# Minibinder design review: a HicB family antitoxin

The target was a type II toxin-antitoxin system HicB family antitoxin from Thermodesulfobacteriota.

Target sequence: MYYPATFNPHEDGRYDITFVDFPGCVSQGKNLEDALYKAAEVLTLHISGMLADGDALPTPSTLEAARQADEAEALEEADPLPEGTLWQYVLAKPSTRKTKAESPVRLSISLKPSIIEKIDAIAEDMGLTRSGIINVATRDYIRRMGM

Starting binder sequence: MSREEREEIERLLDEVYARYARHLERFGEAPGARFLADLMREVVDELLEALDDPENGEDRIRFLRLTLRELRKADREWARKLRDDPRYRPYRRR

Co-folded model of the target and the binder:
Amino acid sequence: MYYPATFNPHEDGRYDITFVDFPGCVSQGKNLEDALYKAAEVLTLHISGMLADGDALPTPSTLEAARQADEAEALEEADPLPEGTLWQYVLAKPSTRKTKAESPVRLSISLKPSIIEKIDAIAEDMGLTRSGIINVATRDYIRRMGM
Amino acid sequence: MSREEREEIERLLDEVYARYARHLERFGEAPGARFLADLMREVVDELLEALDDPENGEDRIRFLRLTLRELRKADREWARKLRDDPRYRPYRRR
Repeated sequence: MYYPATFNPHEDGRYDITFVDFPGCVSQGKNLEDALYKAAEVLTLHISGMLADGDALPTPSTLEAARQADEAEALEEADPLPEGTLWQYVLAKPSTRKTKAESPVRLSISLKPSIIEKIDAIAEDMGLTRSGIINVATRDYIRRMGM
Repeated sequence: MSREEREEIERLLDEVYARYARHLERFGEAPGARFLADLMREVVDELLEALDDPENGEDRIRFLRLTLRELRKADREWARKLRDDPRYRPYRRR
């Protein structure tokens, strides 16, 4: 399934990624090659969720229609598209190996049972693991402490 | 990263957390909620990555603002679905 993606460049070579046919489908790549990979990954995730919910997929916009929609939005928001913005069809694909994030260090820790229960409930609601919730909460605390 | 840029990123992170919390409170077990939860999960991951690599704070803030704009679009589409789609009638506001 091919859909047009919008690639907005940054001066440092990163690209923001959006899809006019999928409100809320957004990502970013470190360079164009990474952005093409990330675009396929996020589109696949988004479409998989829609199909799991029984939603019909939208008819793909043409590249020209996508460009026109993005230009109209840029004007409406008074936020010009960056020079070098490009549009390209992206294929929704089965999962591929993700670009590796930081590797976790395994630790043994003790937490009160009531805290573990709450973490596990949140993890289920958010579709994350227990470790995932602990990482998010810990990073948020570190940021609030100005580190 | 400047103090101003860090503060803006942290404000945007708080906004995303608040939207995610409201989403879970309102829709937690609804079948369509997975779509928006997956989106919010991706936004959280990107925000955390931005805080780890603050080298270009202005570009990060621009990306986060784009992300919030997209989240608002998704929220409006979800509200329409709740209003109009028969599959979600049990989940409509009382």

All structures and binding effects described here were predicted by computation, and none was measured.

## Met36, Ile43 and Ile44

Methionine in place of the binder's Leu36, with isoleucine in place of Val43 and Val44, was predicted to stabilize the complex. None of these helix 2 positions touched the target consistently before or after, so their contacts did not explain the gain. The binder shifted, and its Arg69 gained a salt bridge to target Glu73. This variant became the parent sequence.

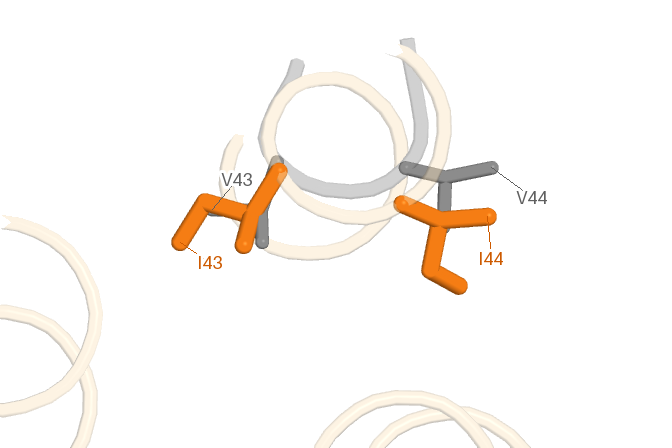
Isoleucine in place of binder Val43 and Val44, overlaid in the new pose, with old side chains gray, new ones orange and no target residue (blue elsewhere) near enough to draw. Here and below, any dashes link polar atoms that lie close in one sampled model; a bond that most other predictions lack is treated as absent in the text.

## Lys32, Ser66 and Tyr69

Lysine in place of Gly32, serine in place of Leu66 and tyrosine in place of Arg69 were predicted to destabilize the complex greatly, and were dropped. The binder could not be placed reliably. Its Leu66 had rested on target Asp16 and Thr18, and its Arg69 had paired with target Glu73 and Asp79, so lost packing and lost charge were both plausible causes.

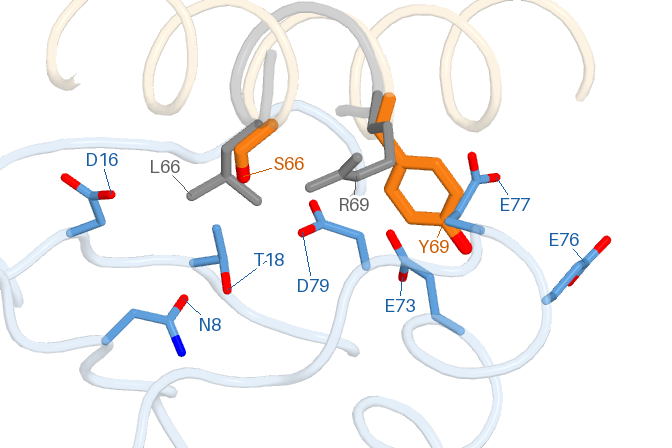
Serine in place of Leu66 and tyrosine in place of Arg69, overlaid on the parent pose near target Asp16, Thr18, Glu73 and Asp79.

## His66, Phe67 and His73

A variant with histidine in place of Leu66 and Lys73 and phenylalanine in place of Thr67 was predicted to destabilize the complex severely. No dependable binding mode emerged. It gave up the salt bridge from binder Lys73 to target Glu73, and its rings may have fitted poorly against the target strands bearing Asp16, Thr18 and Val26. The parent sequence stood.

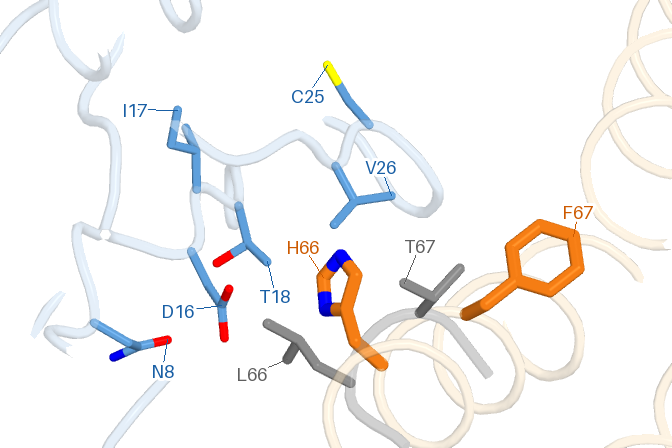
Histidine in place of Leu66 and phenylalanine in place of Thr67, overlaid on the parent pose near target Asp16, Thr18 and Val26.

## Glu62, Arg67 and Asp87

With glutamate in place of Arg62, arginine in place of Thr67 and aspartate in place of Arg87, the complex was predicted to be far less stable, and its geometry was uncertain. Binder Arg62 had hydrogen-bonded to target Pro9 and His10, while binder Arg87 had engaged target Asp55 and the backbone of Asp53 and Gly54. Those acidic residues would probably repel an aspartate. None of the mutations was kept.

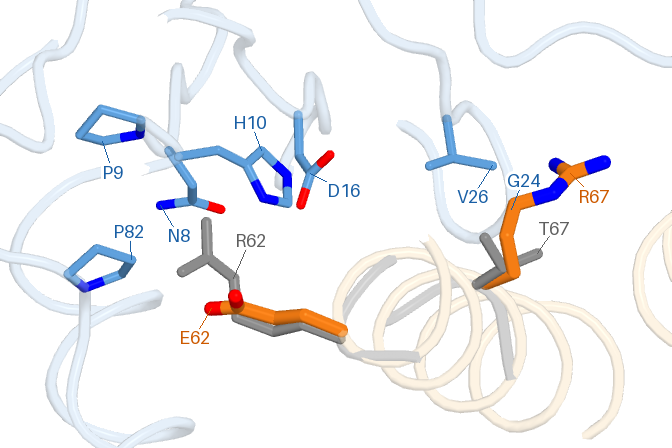
Glutamate in place of Arg62 and arginine in place of Thr67, overlaid on the parent pose near target Pro9, His10 and Val26.

## Ala32 and Arg81

Alanine in place of Gly32 and arginine in place of Lys81 were predicted to destabilize the complex sharply, leaving no credible arrangement. Arginine could in principle have preserved the lysine's salt bridge to target Asp55, so charge did not explain the loss. The binder's loop may have needed glycine's small size or backbone freedom beside target Asp53. Both mutations were discarded.

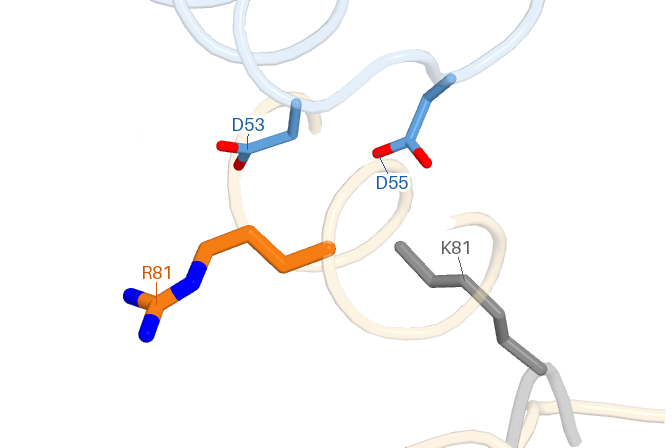
Arginine in place of Lys81, overlaid on the parent pose near target Asp53 and Asp55.

## Asn59, Glu62 and Pro66

Asparagine in place of Asp59, glutamate in place of Arg62 and proline in place of Leu66 brought a large predicted destabilization, and the parent sequence was retained. The variant's placement was unresolved. Binder Asp59 and Arg62 had both hydrogen-bonded to target His10, and proline probably distorted helix 3 where it crossed target Asp16 and Thr18.

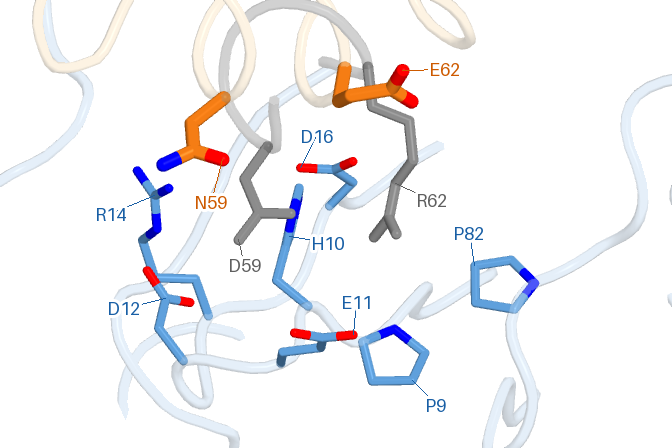
Glutamate in place of Arg62 and asparagine in place of Asp59, overlaid on the parent pose near target His10, Asp12 and Arg14.

## Gln41, Lys53 and Ile70

Glutamine in place of the binder's Arg41, lysine in place of its Asp53 and isoleucine in place of its Glu70 were predicted to destabilize the complex heavily. No trustworthy pose resulted, and the variant was set aside. Of the three, only Glu70 had held steady contacts, lying against target Thr18 and hydrogen-bonding to the backbone of target Gly24. An isoleucine side chain could not make that bond, which likely contributed.

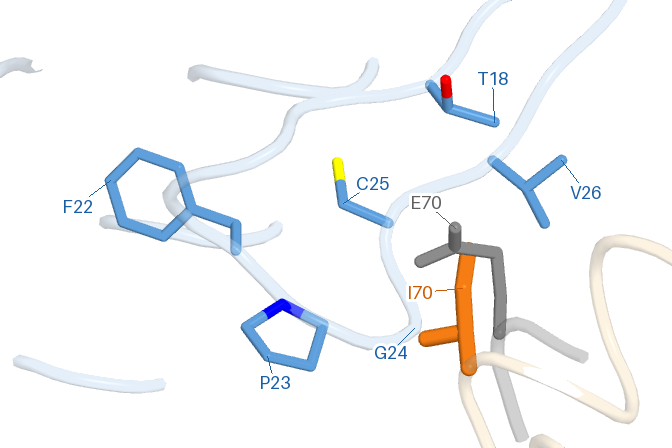
Isoleucine in place of Glu70, overlaid on the parent pose near target Thr18, Gly24 and Val26.

## Val47, Glu50 and Thr59

Valine in place of Leu47, glutamate in place of Ala50 and threonine in place of Asp59 were predicted to stabilize the complex, and entered the parent sequence. Binder Asp59 had paired with target Arg14 but sat near the like-charged target Asp12. Threonine hydrogen-bonded to Asp12 instead, while binder Glu50 took over the salt bridge, plausibly removing a repulsion while preserving an attraction. Val47 made no lasting contact. As the binder moved, its Gly32 gained a backbone hydrogen bond to target Asp53, and its Arg34 lost a salt bridge there.

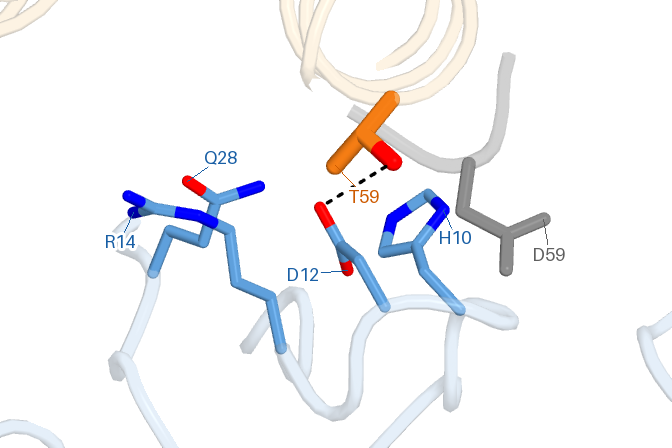
Threonine in place of Asp59, overlaid in the new pose with target His10, Asp12, Arg14 and Gln28.

## Gly30 and Val44

With glycine in place of Ala30 and valine in place of Ile44, the complex was predicted to be more stable, and both were carried forward. Position 30 lost a faint contact with target Asp53, and position 44 gained one with target Val26, too little to explain the result. An accompanying shift brought binder Leu39 onto target Leu45 and restored a hydrogen bond from binder Arg62 to the backbone of target Pro9.

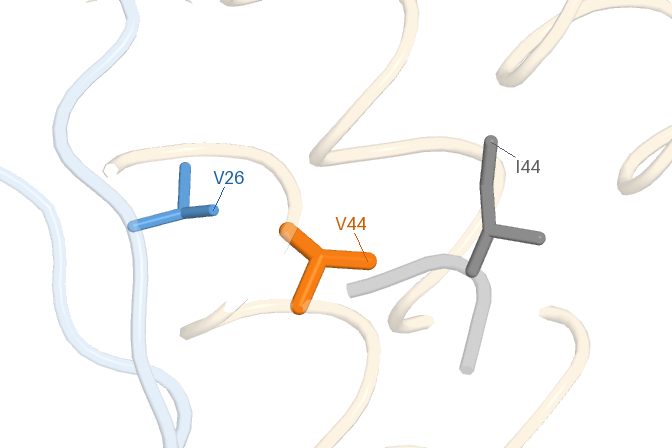
Valine in place of Ile44, overlaid in the new pose beside target Val26.

## Asn29 and Asp39

Asparagine in place of Glu29 and aspartate in place of Leu39 were predicted to stabilize the complex, giving a new parent sequence. Neither new residue engaged the target steadily, and the leucine's contact with target Leu45 disappeared. The benefit may have come from repositioning, as binder Phe35 settled on Leu45, binder Pro31 on target Ala52 and binder Met40 on target Val26.

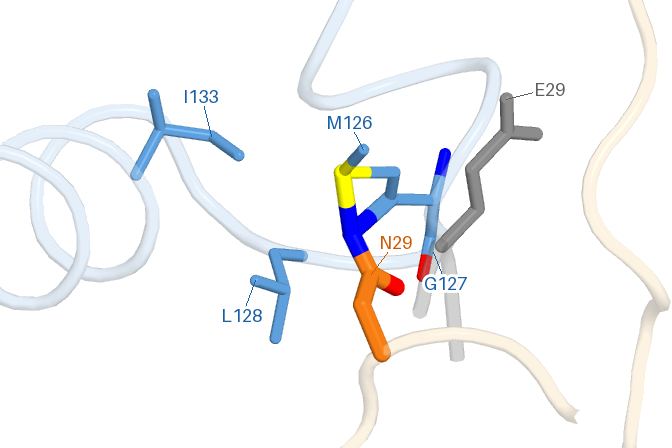
Asparagine in place of Glu29, overlaid in the new pose with target Met126, Gly127, Leu128 and Ile133.

## Leu39 and Leu74

Leucine in place of both Asp39 and Ala74 was predicted to destabilize the complex, and was not adopted. The leucines met target Leu45 and Pro23, respectively, and other helix 2 contacts formed. However, binder Phe35 left target Leu45 and His46, and binder Pro31 left target Ala52. These losses may have outweighed the added packing.

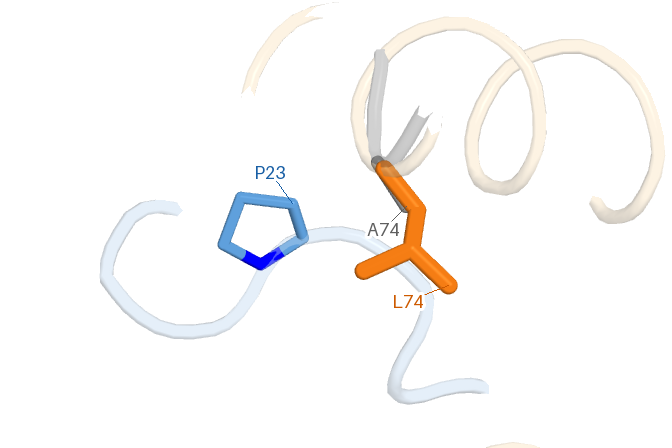
Leucine in place of Ala74, overlaid in the new pose beside target Pro23.

## Glu34, Tyr66 and His88

For glutamate in place of Arg34, tyrosine in place of Leu66 and histidine in place of Tyr88, the prediction was a strongly destabilized complex. Binder Tyr66 did not keep leucine's packing against target Asp16 and Thr18, perhaps because it was too bulky, and binder His88 lacked tyrosine's hydrogen bond to target Asp55. Position 34 had no stable contact either way. The shifted binder also lost its Met40 contact with target Val26. The parent sequence was unchanged.

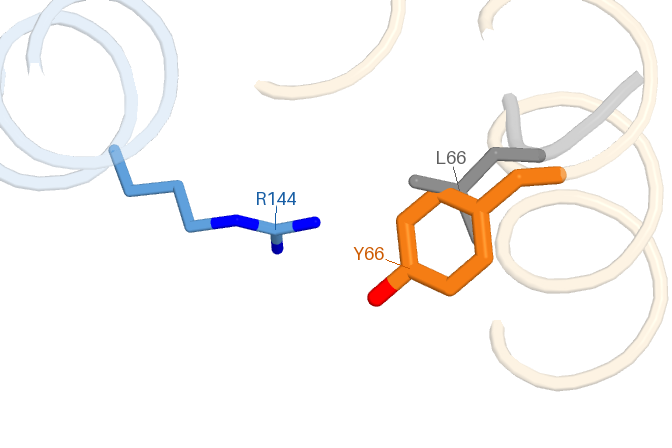
Tyrosine in place of Leu66, overlaid in the new pose with target Arg144.

## Trp39, Asp50 and Tyr78

Tryptophan in place of Asp39, aspartate in place of Glu50 and tyrosine in place of Trp78 were predicted to destabilize the complex, and were left behind. Binder Trp39 lay against target Glu41 and Leu45, and binder Asp50 formed salt bridges with target Arg14 and Lys30, which glutamate had only grazed. Position 78 stayed peripheral. These contacts did not explain the decline, though the departure of binder Phe35 from target His46 and binder Met40 from target Cys25 might have contributed.

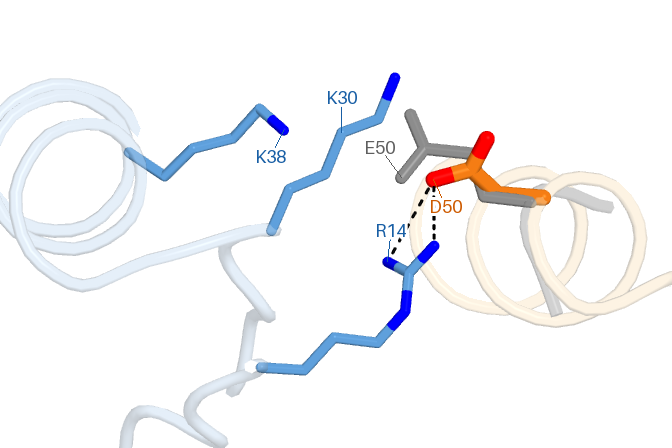
Aspartate in place of Glu50, with target Arg14, Lys30 and Lys38.

## Ala30, Leu39 and Leu74

Alanine in place of Gly30, with leucine in place of Asp39 and Ala74, was predicted to stabilize the complex, and all three joined the parent sequence. Binder Leu39 reached target Leu45, while binder Leu74 only brushed target Pro23. In the altered pose, binder Met36 gained packing against target His46 and Gly49, and binder Met40 against target Gly24.

The same leucines without Ala30 had been unfavorable on the same parent sequence, so alanine made the difference here. It had no persistent target contact and may have acted by restraining the binder's loop. Glycine had belonged to a favorable variant earlier, so this preference probably depended on context.

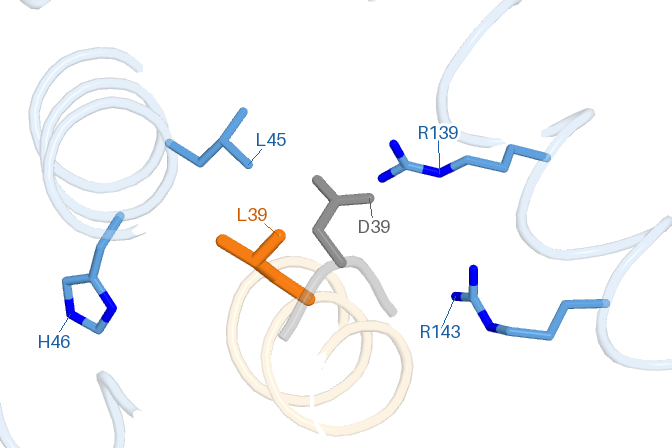
Leucine in place of Asp39, with target Leu45, His46, Arg139 and Arg143.

## Glu81 and Val87

Glutamate in place of Lys81 and valine in place of Arg87 were predicted to destabilize the complex greatly, and neither was retained. Both original residues had formed salt bridges with target Asp55, and the arginine had also hydrogen-bonded to the backbone of target Asp53. Their replacements made no steady contact. Gains by binder Arg69 and Glu70 apparently could not offset the loss of positive charge at this acidic patch.

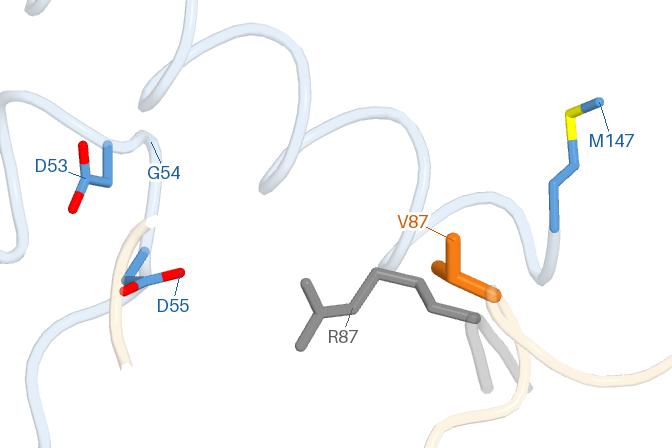
Valine in place of Arg87, with target Asp53, Gly54, Asp55 and Met147.

## Gln40 and Leu69

Glutamine in place of Met40 and leucine in place of Arg69 left the predicted complex much less stable, with no well-defined orientation. Methionine had covered target Gly24 and Val26, and arginine had bridged target Glu73 and Asp79. A polar group on the nonpolar patch, a nonpolar group among the acids, or both could have been responsible. The parent sequence remained.

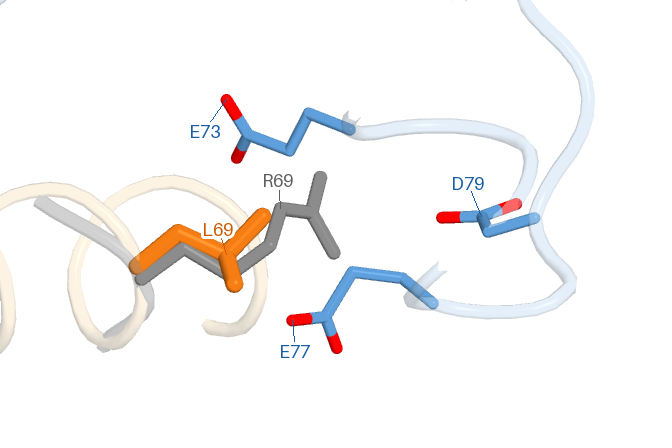
Leucine in place of Arg69, overlaid on the parent pose near target Glu73, Glu77 and Asp79.

## Leu32, Gly34 and His66

Leucine in place of Gly32, glycine in place of Arg34 and histidine in place of Leu66 were predicted to destabilize the complex severely, and were not kept. The binder had no convincing position. Its Arg34 had lacked steady contacts, but glycine there could have loosened helix 2. Leucine may have crowded the loop near target Asp53 and Met126, and histidine may have disrupted the packing on target Asp16 and Thr18.

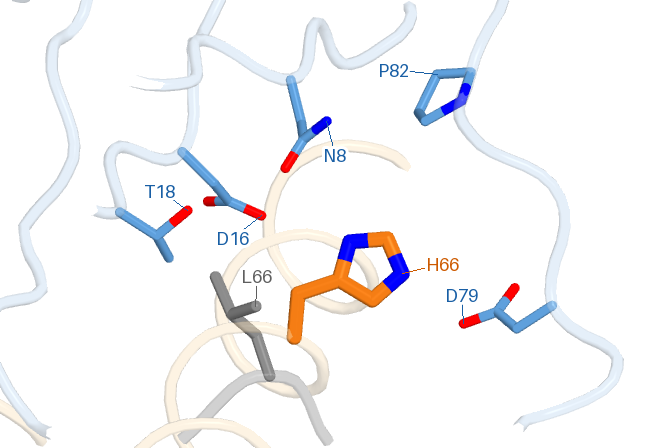
Histidine in place of Leu66, overlaid on the parent pose near target Asn8, Asp16 and Thr18.

## The resulting design and the target's preferences

The best design overall was the variant that combined Ala30, Leu39 and Leu74. It was predicted to form a far more stable complex than the starting binder, with a confidently modelled interface. It differed from the start by Asn29, Met36, Ile43, Val47, Glu50, Thr59 and Leu74.

Final binder sequence: MSREEREEIERLLDEVYARYARHLERFGNAPGARFMADLMREIVDEVLEELDDPENGETRIRFLRLTLRELRKLDREWARKLRDDPRYRPYRRR

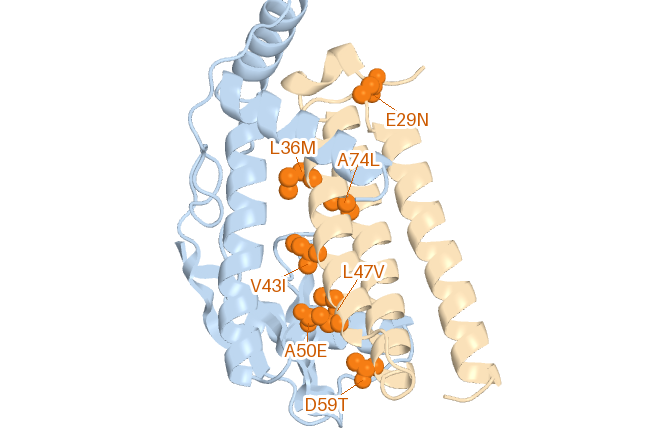
The whole final complex, with the target pale blue, the binder pale orange and side chains that differ from the start as orange spheres.

The predictions favored a nonpolar face on binder helix 2, where Phe35, Met36, Leu39, Met40 and Ile43 covered a target surface that included Gly24, Val26, Val42, Leu45, His46 and Gly49. Binder position 39 was context-dependent, since aspartate also served in one background. On helix 3, binder Phe63 and Leu66 lay across the target's strands. Every variant that replaced Leu66, whether with a small, aromatic or helix-breaking residue, fared far worse, although each also carried other mutations.

Around this core, the predictions favored positive charge facing the target's acids: binder Arg69 and Lys73 at the patch around target Glu73 and Asp79, and binder Lys81 and Arg87 at target Asp55. They also favored hydrogen-bonding side chains, with the binder's neutral Thr59 beside target Asp12, its Arg62 at target His10 and its Glu70 at the backbone of target Gly24.

The changes to avoid, on this evidence from grouped mutations, were removing or reversing those positive charges, enlarging binder Gly32, and replacing binder Leu66 or Glu70. Added hydrophobic bulk did not reliably improve predicted stability, probably because new contacts often displaced existing ones.